The binder covers a largely hydrophobic surface of a DUF4276 family protein from Streptoalloteichus tenebrarius, formed by the target's first strand and the helices beside it. A binder helix lies across the helical part, while the binder's first strand runs near the target's own. All structures and binding effects described here come from computation, not measurement.

Target sequence: MRVIVLIDRDGDDCAQLKERLEKEARSARLVTRATSPTEWVVATRIAARELENWYFGDWTAVRRSFSQVAERPPASYRNNPDCAAKKTSEAFVGVLRDAGIRLESKPTWAKRIAPHLEPERNTSPSFRAFWKAVEELADP

Starting binder, initially the best design so far: MKKIIIAVDSLSELYVVIELLKKAAENDPEFQEFLDKLEEKAKEAYKSGKPFTINNKDIQAYFVPFKD

In silico complex, binder last:
């Protein structure tokens, strides 16, 4: 059995976050991949920059959720959203504001966009790595 | 039996993870129903800050709302 953990973290403290997750899994008496690679039940994945990279990676899903936004994402996010230099959440706020949408609630963005995401369309490498892990979890 | 531990840092991650899990198991209505219950309880846990466990005969999910 395998478990997937997704954490949206700022900056470069991913290693510290992974250790905290491992501690929480151990206190719940669970076997992790770090402690037993063949019997682990916890796997952690961290999005590359911010979760919004996954929205830029599937612009069809974004436009189904917010039909007023531009036909294409900003140029810097079109090929590999994980490599864009800007803070992705600020870029996404800008896309919505350019379309006249004053919505800055990240949970609301996720609630509207997630049902429309199609894994095969997503150009974000971090999304594709996470999706591969999800497929392994669903496999009996 | 399968065990699922979902530890996410935000409701945004929760909503995305749940929907992706539903897509991975689209032909499993029992798992779909389990995921709906998990989402509702996790929303409550984000308000309270307390982790919880939810299970059925084949699946156990452990949710921990992390904040720094």
């Amino acid at each position: 059995m395998r478990v997937i953990v997704l954490i949206d973290r700022d900056g470069d403290d991913c290693a510290q976050l992974k250790e905290r997750l491992e501690k929480e899994a151990r206190s719940a008496r669970l076997v992790t991949r770090a402690t037993s690679p063949t019997e682990w039940v916890v796997a952690t994945r961290i999005a590359a920059r911010e979760l919004e990279n996954w929205y830029f990676g599937d612009w069809t899903a974004v436009r189904r959720s917010f039909s007023q936004v531009a036909e294409r994402p900003p140029a810097s996010y079109r090929n590999n959203p994980d490599c864009a230099a800007k803070k992705t959440s600020e870029a996404f706020v800008g896309v919505l504001r350019d379309a006249g949408i004053r919505l800055e609630s990240k949970p609301t963005w996720a609630k509207r966009i997630a049902p429309h995401l199609e894994p095969e369309r997503n150009t974000s490498p971090s999304f594709r790595a996470f999706w591969k892990a999800v497929e392994e979890l669903a496999d009996p | 039996m399968k065990k699922i531990i979902i530890a996410v840092d935000s409701l945004s991650e929760l909503y995305v993870v749940i929907e992706l899990l539903k897509k991975a198991a689209e032909n499993d209505p029992e798992f779909q129903e389990f995921l709906d219950k998990l989402e509702e309880k996790a929303k409550e846990a984000y308000k309270s800050g307390k982790p919880f466990t939810i299970n059925n005969k084949d699946i156990q999910a452990y949710f921990v709302p992390f904040k720094d």

With Y15N, the first candidate, predicted affinity for the target falls. In the binder's first helix, Tyr15 rests on the target's Pro107, Ala110 and Lys111. Asn leaves Pro107 and only grazes Ala110, Lys111 and Ala114, probably because a small amide cannot cover this patch as a ring does. Tyr15 stays.

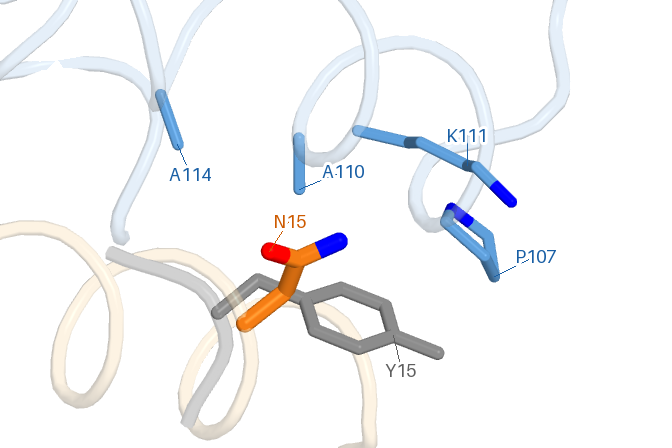
Y15N beside the target's Pro107, Ala110, Lys111 and Ala114, with the old side chain gray, the new one orange and target residues blue. These views use one predicted model apiece and draw its polar contacts as dashes; the text goes by what most predictions agree on, which may be fewer bonds.

E19D is likely neutral for binding, relative to the best design so far. A turn along the same helix, Glu19 lies against the target's Ala114 and Pro115. The shorter Asp keeps only Ala114 and the binder shifts, so the Pro115 contact appears dispensable. Glu19 is retained.

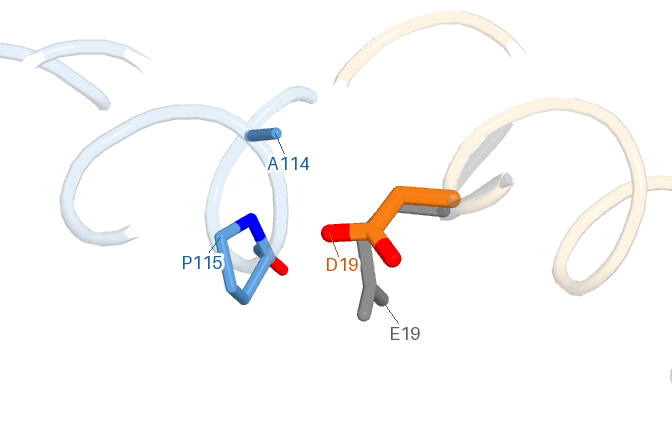
E19D near the target's Ala114 and Pro115.

With Y62K, the modelled association seems to hold. Tyr62, on the binder's third strand, touches the target's Ala28, whereas Lys finds no lasting partner. That contact apparently contributes little here, and with nothing gained, Tyr62 remains.

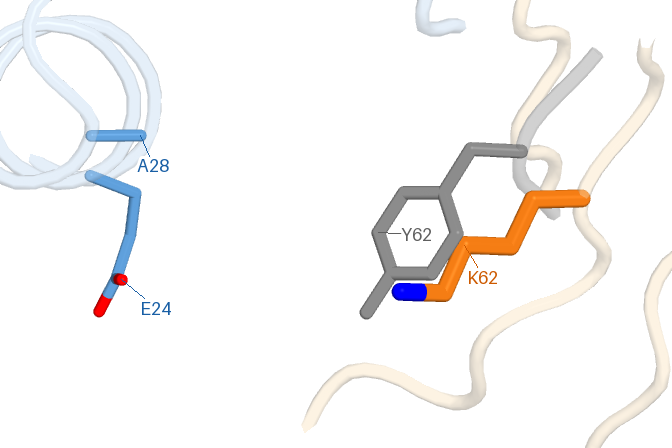
Y62K with the target's Glu24 and Ala28.

The combination K3H/I6V/E13R/L20F seems to hurt predicted binding. On the binder's first strand, His3 settles on the target's Leu30, while Val6 is as marginal as Ile was. In the helix, Arg13 gives up Glu's hold on the target's Ile7 and Asp8 for glancing contacts. Phe20 keeps Leu's aromatic partners, the target's Phe127, Phe130 and Trp131, and adds Leu117 and Pro119. No single change can be blamed, and all are dropped.

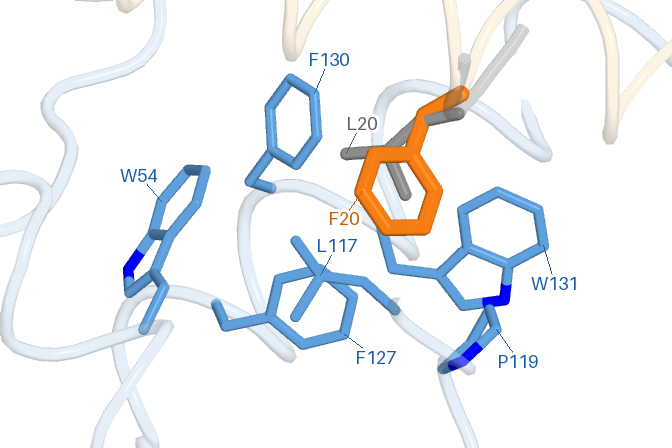
L20F among the target's Trp54, Leu117, Pro119, Phe127, Phe130 and Trp131.

What I5T/Y15F/E19D/L20I produces in the model is weaker binding. The binder shifts, and the smaller, polar Thr5 loses Ile's packing on the target's Leu30. Phe15 makes no stable contact, Asp19 again keeps only the target's Ala114, and Ile20 adds Trp54 to its aromatic partners there. Since E19D alone is tolerated, suspicion falls on the other changes or their combination. None is kept.

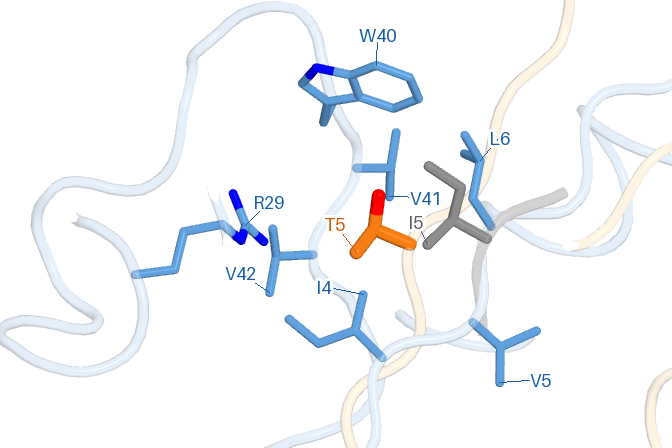
I5T near the target's Ile4, Val5, Leu6, Trp40 and Val41, with the old binder laid onto the new pose.

Once E13K is made, the predicted interaction is strengthened. The binder's Glu13 hydrogen-bonds to the backbone of the target's Asp8, but also puts two negative charges close together. Lys forms a salt bridge with Asp8 and lays its hydrocarbon stem on the target's Leu6 and Ile7. The pose shifts, and the binder's Lys3 and Ile5 gain backbone hydrogen bonds to the target's Arg2. Turning repulsion into attraction plausibly helps the strands pair, although Arg's earlier loose fit, amid other changes, cautions that charge may not suffice. This becomes the best design so far.

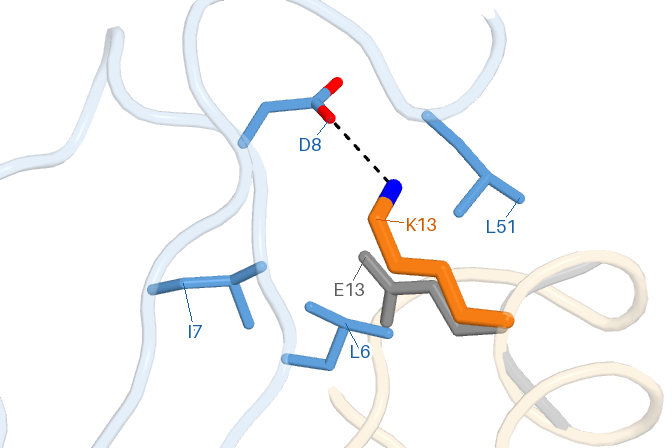
E13K with the target's Leu6, Ile7, Asp8 and Leu51.

With E19Q/A25I/Q60R/Y62E, predicted affinity falls. Gln19 keeps Glu's contacts, and Ile25 reaches the target's Ala138 more fully than Ala does. On the binder's third strand, Gln60 and Tyr62, which in the Lys13 design both lie on the target's Leu30, give way to Arg and Glu, bridging to the target's Glu24 and Arg20 respectively. The binder moves, bringing its Lys43 near the target's like-charged Lys111. Exposed salt bridges may repay lost packing poorly, but the causes cannot be separated, and the set is discarded.

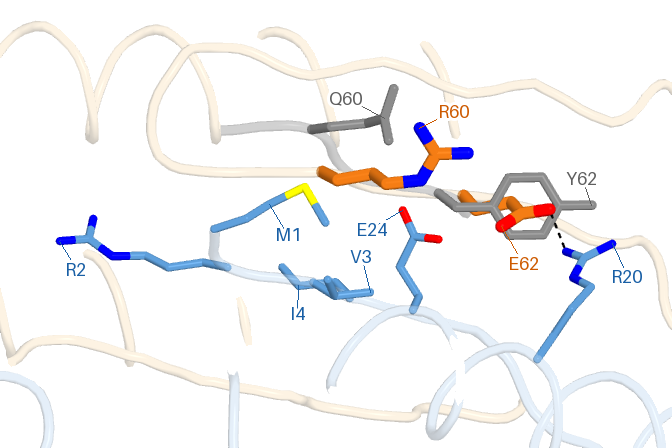
Y62E and Q60R with the target's Met1 to Ile4, Arg20 and Glu24, the old binder laid onto the new pose.

F66H is likely detrimental to binding. In the binder's tail, Phe66 nestles against the target's Ile7, Leu17, Arg20 and Leu21. The more polar His holds none of them steadily, and the binder's Asp9 loses a hydrogen bond to the backbone of the target's Asp8. Surrendering this packing with no replacement at that position probably explains the loss, so Phe66 is kept.

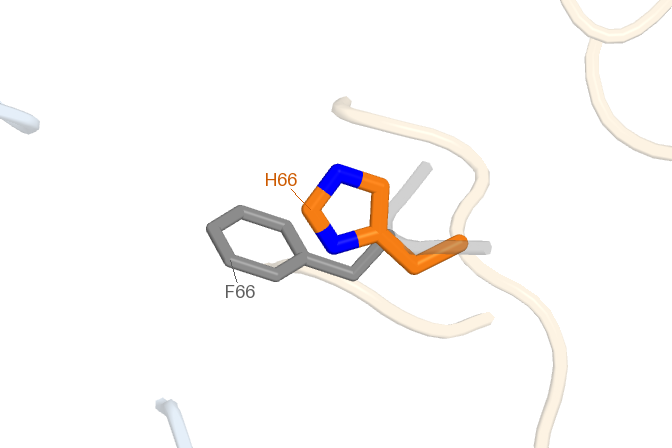
F66H, with the old binder laid onto the new pose and no target residue close enough to draw.

With D9Y/L20F/K23L/Y62W, the modelled association seems to deteriorate greatly. Tyr9 keeps the target's Ile7 but loses Asp's hydrogen bond to Asp8. Phe20 gains the target's Leu117 and Pro119 at the expense of Val134. Leu23 still covers the target's Pro119 and Trp131 but cannot make Lys's salt bridge to Glu118, and Trp62 comes away from the target. The binder's Ala7 also loses a backbone bond to the target's Leu6. Added hydrophobic bulk does not pay off in this combination, which is set aside.

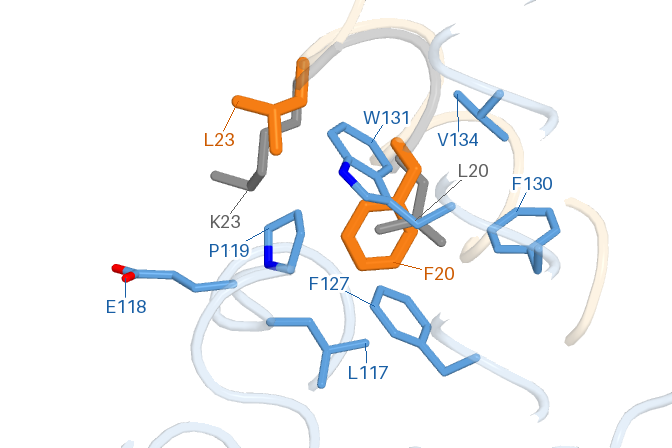
L20F and K23L with the target's Leu117, Glu118, Pro119, Phe127, Phe130, Trp131 and Val134.

Y15E seems to hurt predicted binding badly. Glu still touches the target's Ala110 and Lys111 but forms no salt bridge with that lysine, and the binder's Glu39 loses its own. Both binder positions 15 and 11 let go of the target's Pro107. As with Asn, the inference is that this patch needs a broad ring, and Tyr15 stays.

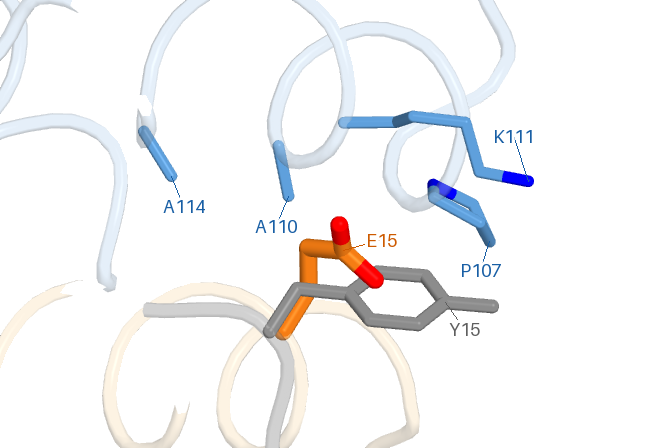
Y15E beside the target's Pro107, Ala110, Lys111 and Ala114.

What Y15N/L20A/A25M/F31L produces is much weaker predicted binding. Asn15 now hydrogen-bonds to the backbone of the target's Pro107, while little Ala20 no longer reaches its Phe127. Met25 gains the target's Leu137 and Ala138, but Leu31, in the binder's second helix, loses Phe's contact with Ala138. Y15N is already unfavorable alone, and shrinking other hydrophobic side chains may compound it. Nothing is carried forward.

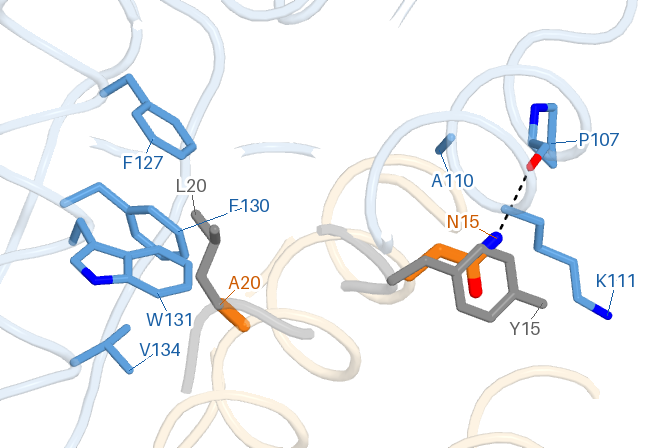
Y15N and L20A with the target's Pro107, Ala110, Lys111, Phe127, Phe130, Trp131 and Val134.

Once L21I is made, the computed interaction is preserved. Leu21, in the binder's first helix, sits on the target's Val134; Ile does too, and adds Leu137. A hydrophobic side chain of equal size apparently serves equally well, and Leu21 is left in place.

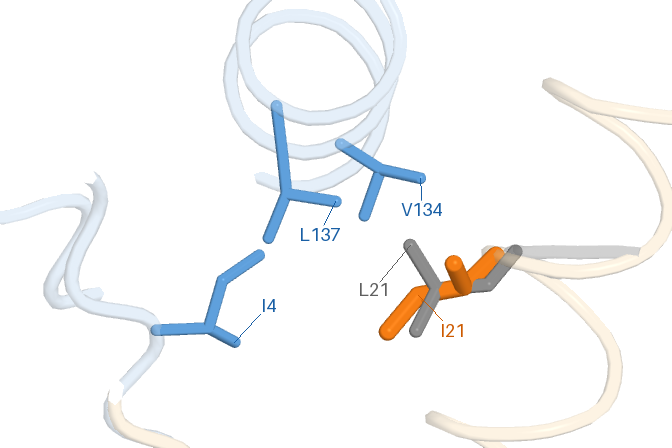
L21I near the target's Ile4, Val134 and Leu137.

With L21K, predicted affinity falls sharply. The model cannot place this candidate reliably, so its contacts are unknown. A likely reason is that the spot beside the target's Val134, which accepts Leu or Ile, would bury a charge without a partner. Leu21 stays.

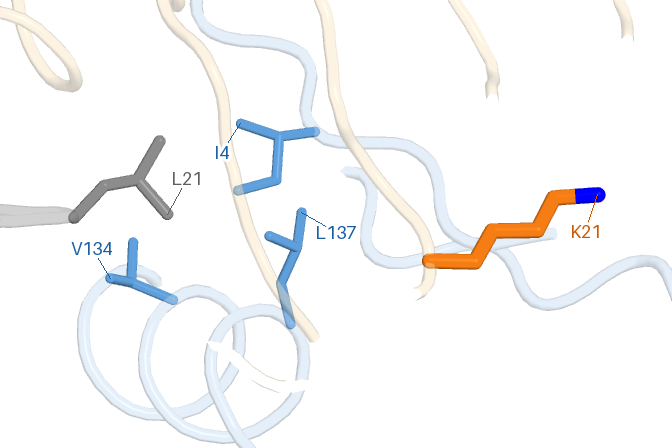
L21K near the target's Ile4, Val134 and Leu137, with the variant laid onto the earlier design's pose.

A7V/D9E/A25F/F66K is likely beneficial for binding. Val7 keeps Ala's backbone bonds to the target's Ile4 and Leu6 and its contact with Val5. Glu9 retains Asp's contacts and adds a backbone bond to the target's Leu6, extending the strand pairing. Phe25 covers the target's Leu137 and Ala138, where Ala hardly reaches. Lys66 abandons Phe's packing but, unlike His, finds a replacement in a salt bridge to the target's Asp8. The gain belongs to the set, which becomes the best design so far.

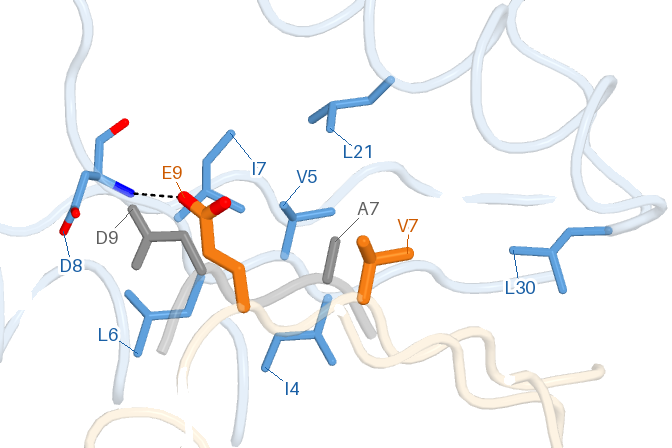
D9E and A7V along the target's Ile4 to Asp8, with its Leu21 and Leu30.

With N55Q, the modelled association seems to hold. Neither amide, on the binder's second strand, makes lasting contact with the target, so little effect is expected. Asn55 remains.

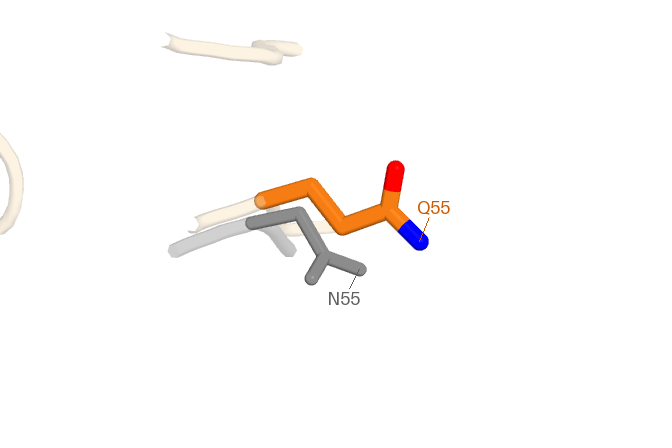
N55Q, with no target residue close enough to draw.

E9D seems to hurt predicted binding badly. Asp still touches the target's Ile7 but loses the hydrogen bonds to the backbones of Leu6 and Asp8. The binder's Ile5 and Gln60 also leave the target's Leu30, and its Val17 leaves Leu6. This reversal shows that Glu9 matters in this setting, although earlier designs manage with Asp. The charge is identical, so the extra length may let the strand seat properly. Glu9 is kept.

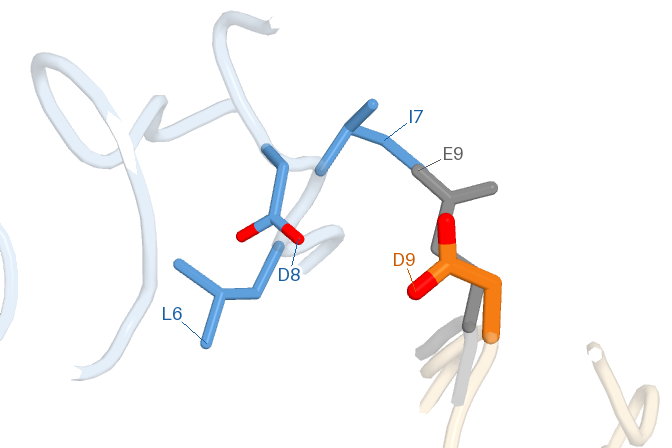
E9D with the target's Leu6, Ile7 and Asp8.

The best design overall carries A7V/D9E/E13K/A25F/F66K, and is predicted to bind far better than the start, with a confidently modelled interface.

Final binder: MKKIIIVVESLSKLYVVIELLKKAFENDPEFQEFLDKLEEKAKEAYKSGKPFTINNKDIQAYFVPKKD

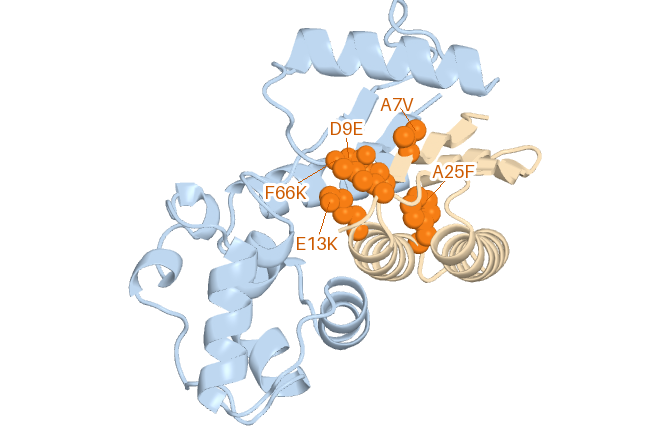
The final complex, target pale blue and binder pale orange, with side chains that differ from the start as orange spheres.

For this target, the predictions favor a binder strand paired with the target's Arg2, Ile4 and Leu6, with nonpolar side chains at binder positions 5 and 7 and Glu at 9. They favor Lys at 13, facing the target's Asp8. Position 66 seems to need a partner, whether through Phe's packing or, in the final combination, Lys's bridge to the same Asp8.

Along the binder helix, they favor Tyr15 over the target's Pro107, Ala110 and Lys111, and Leu or Ile at 21 against its Val134. The binder's Leu20 on the target's aromatic cluster, Lys23 bridging to Glu118 and Phe25 on Leu137 and Ala138 complete the interface, though these are never varied alone. Binder positions 19, 55 and 62 tolerate the single changes tried. The predictions argue against Asn or Glu at 15, Lys at 21, His at 66, Glu at 13 and, in the final setting, Asp at 9.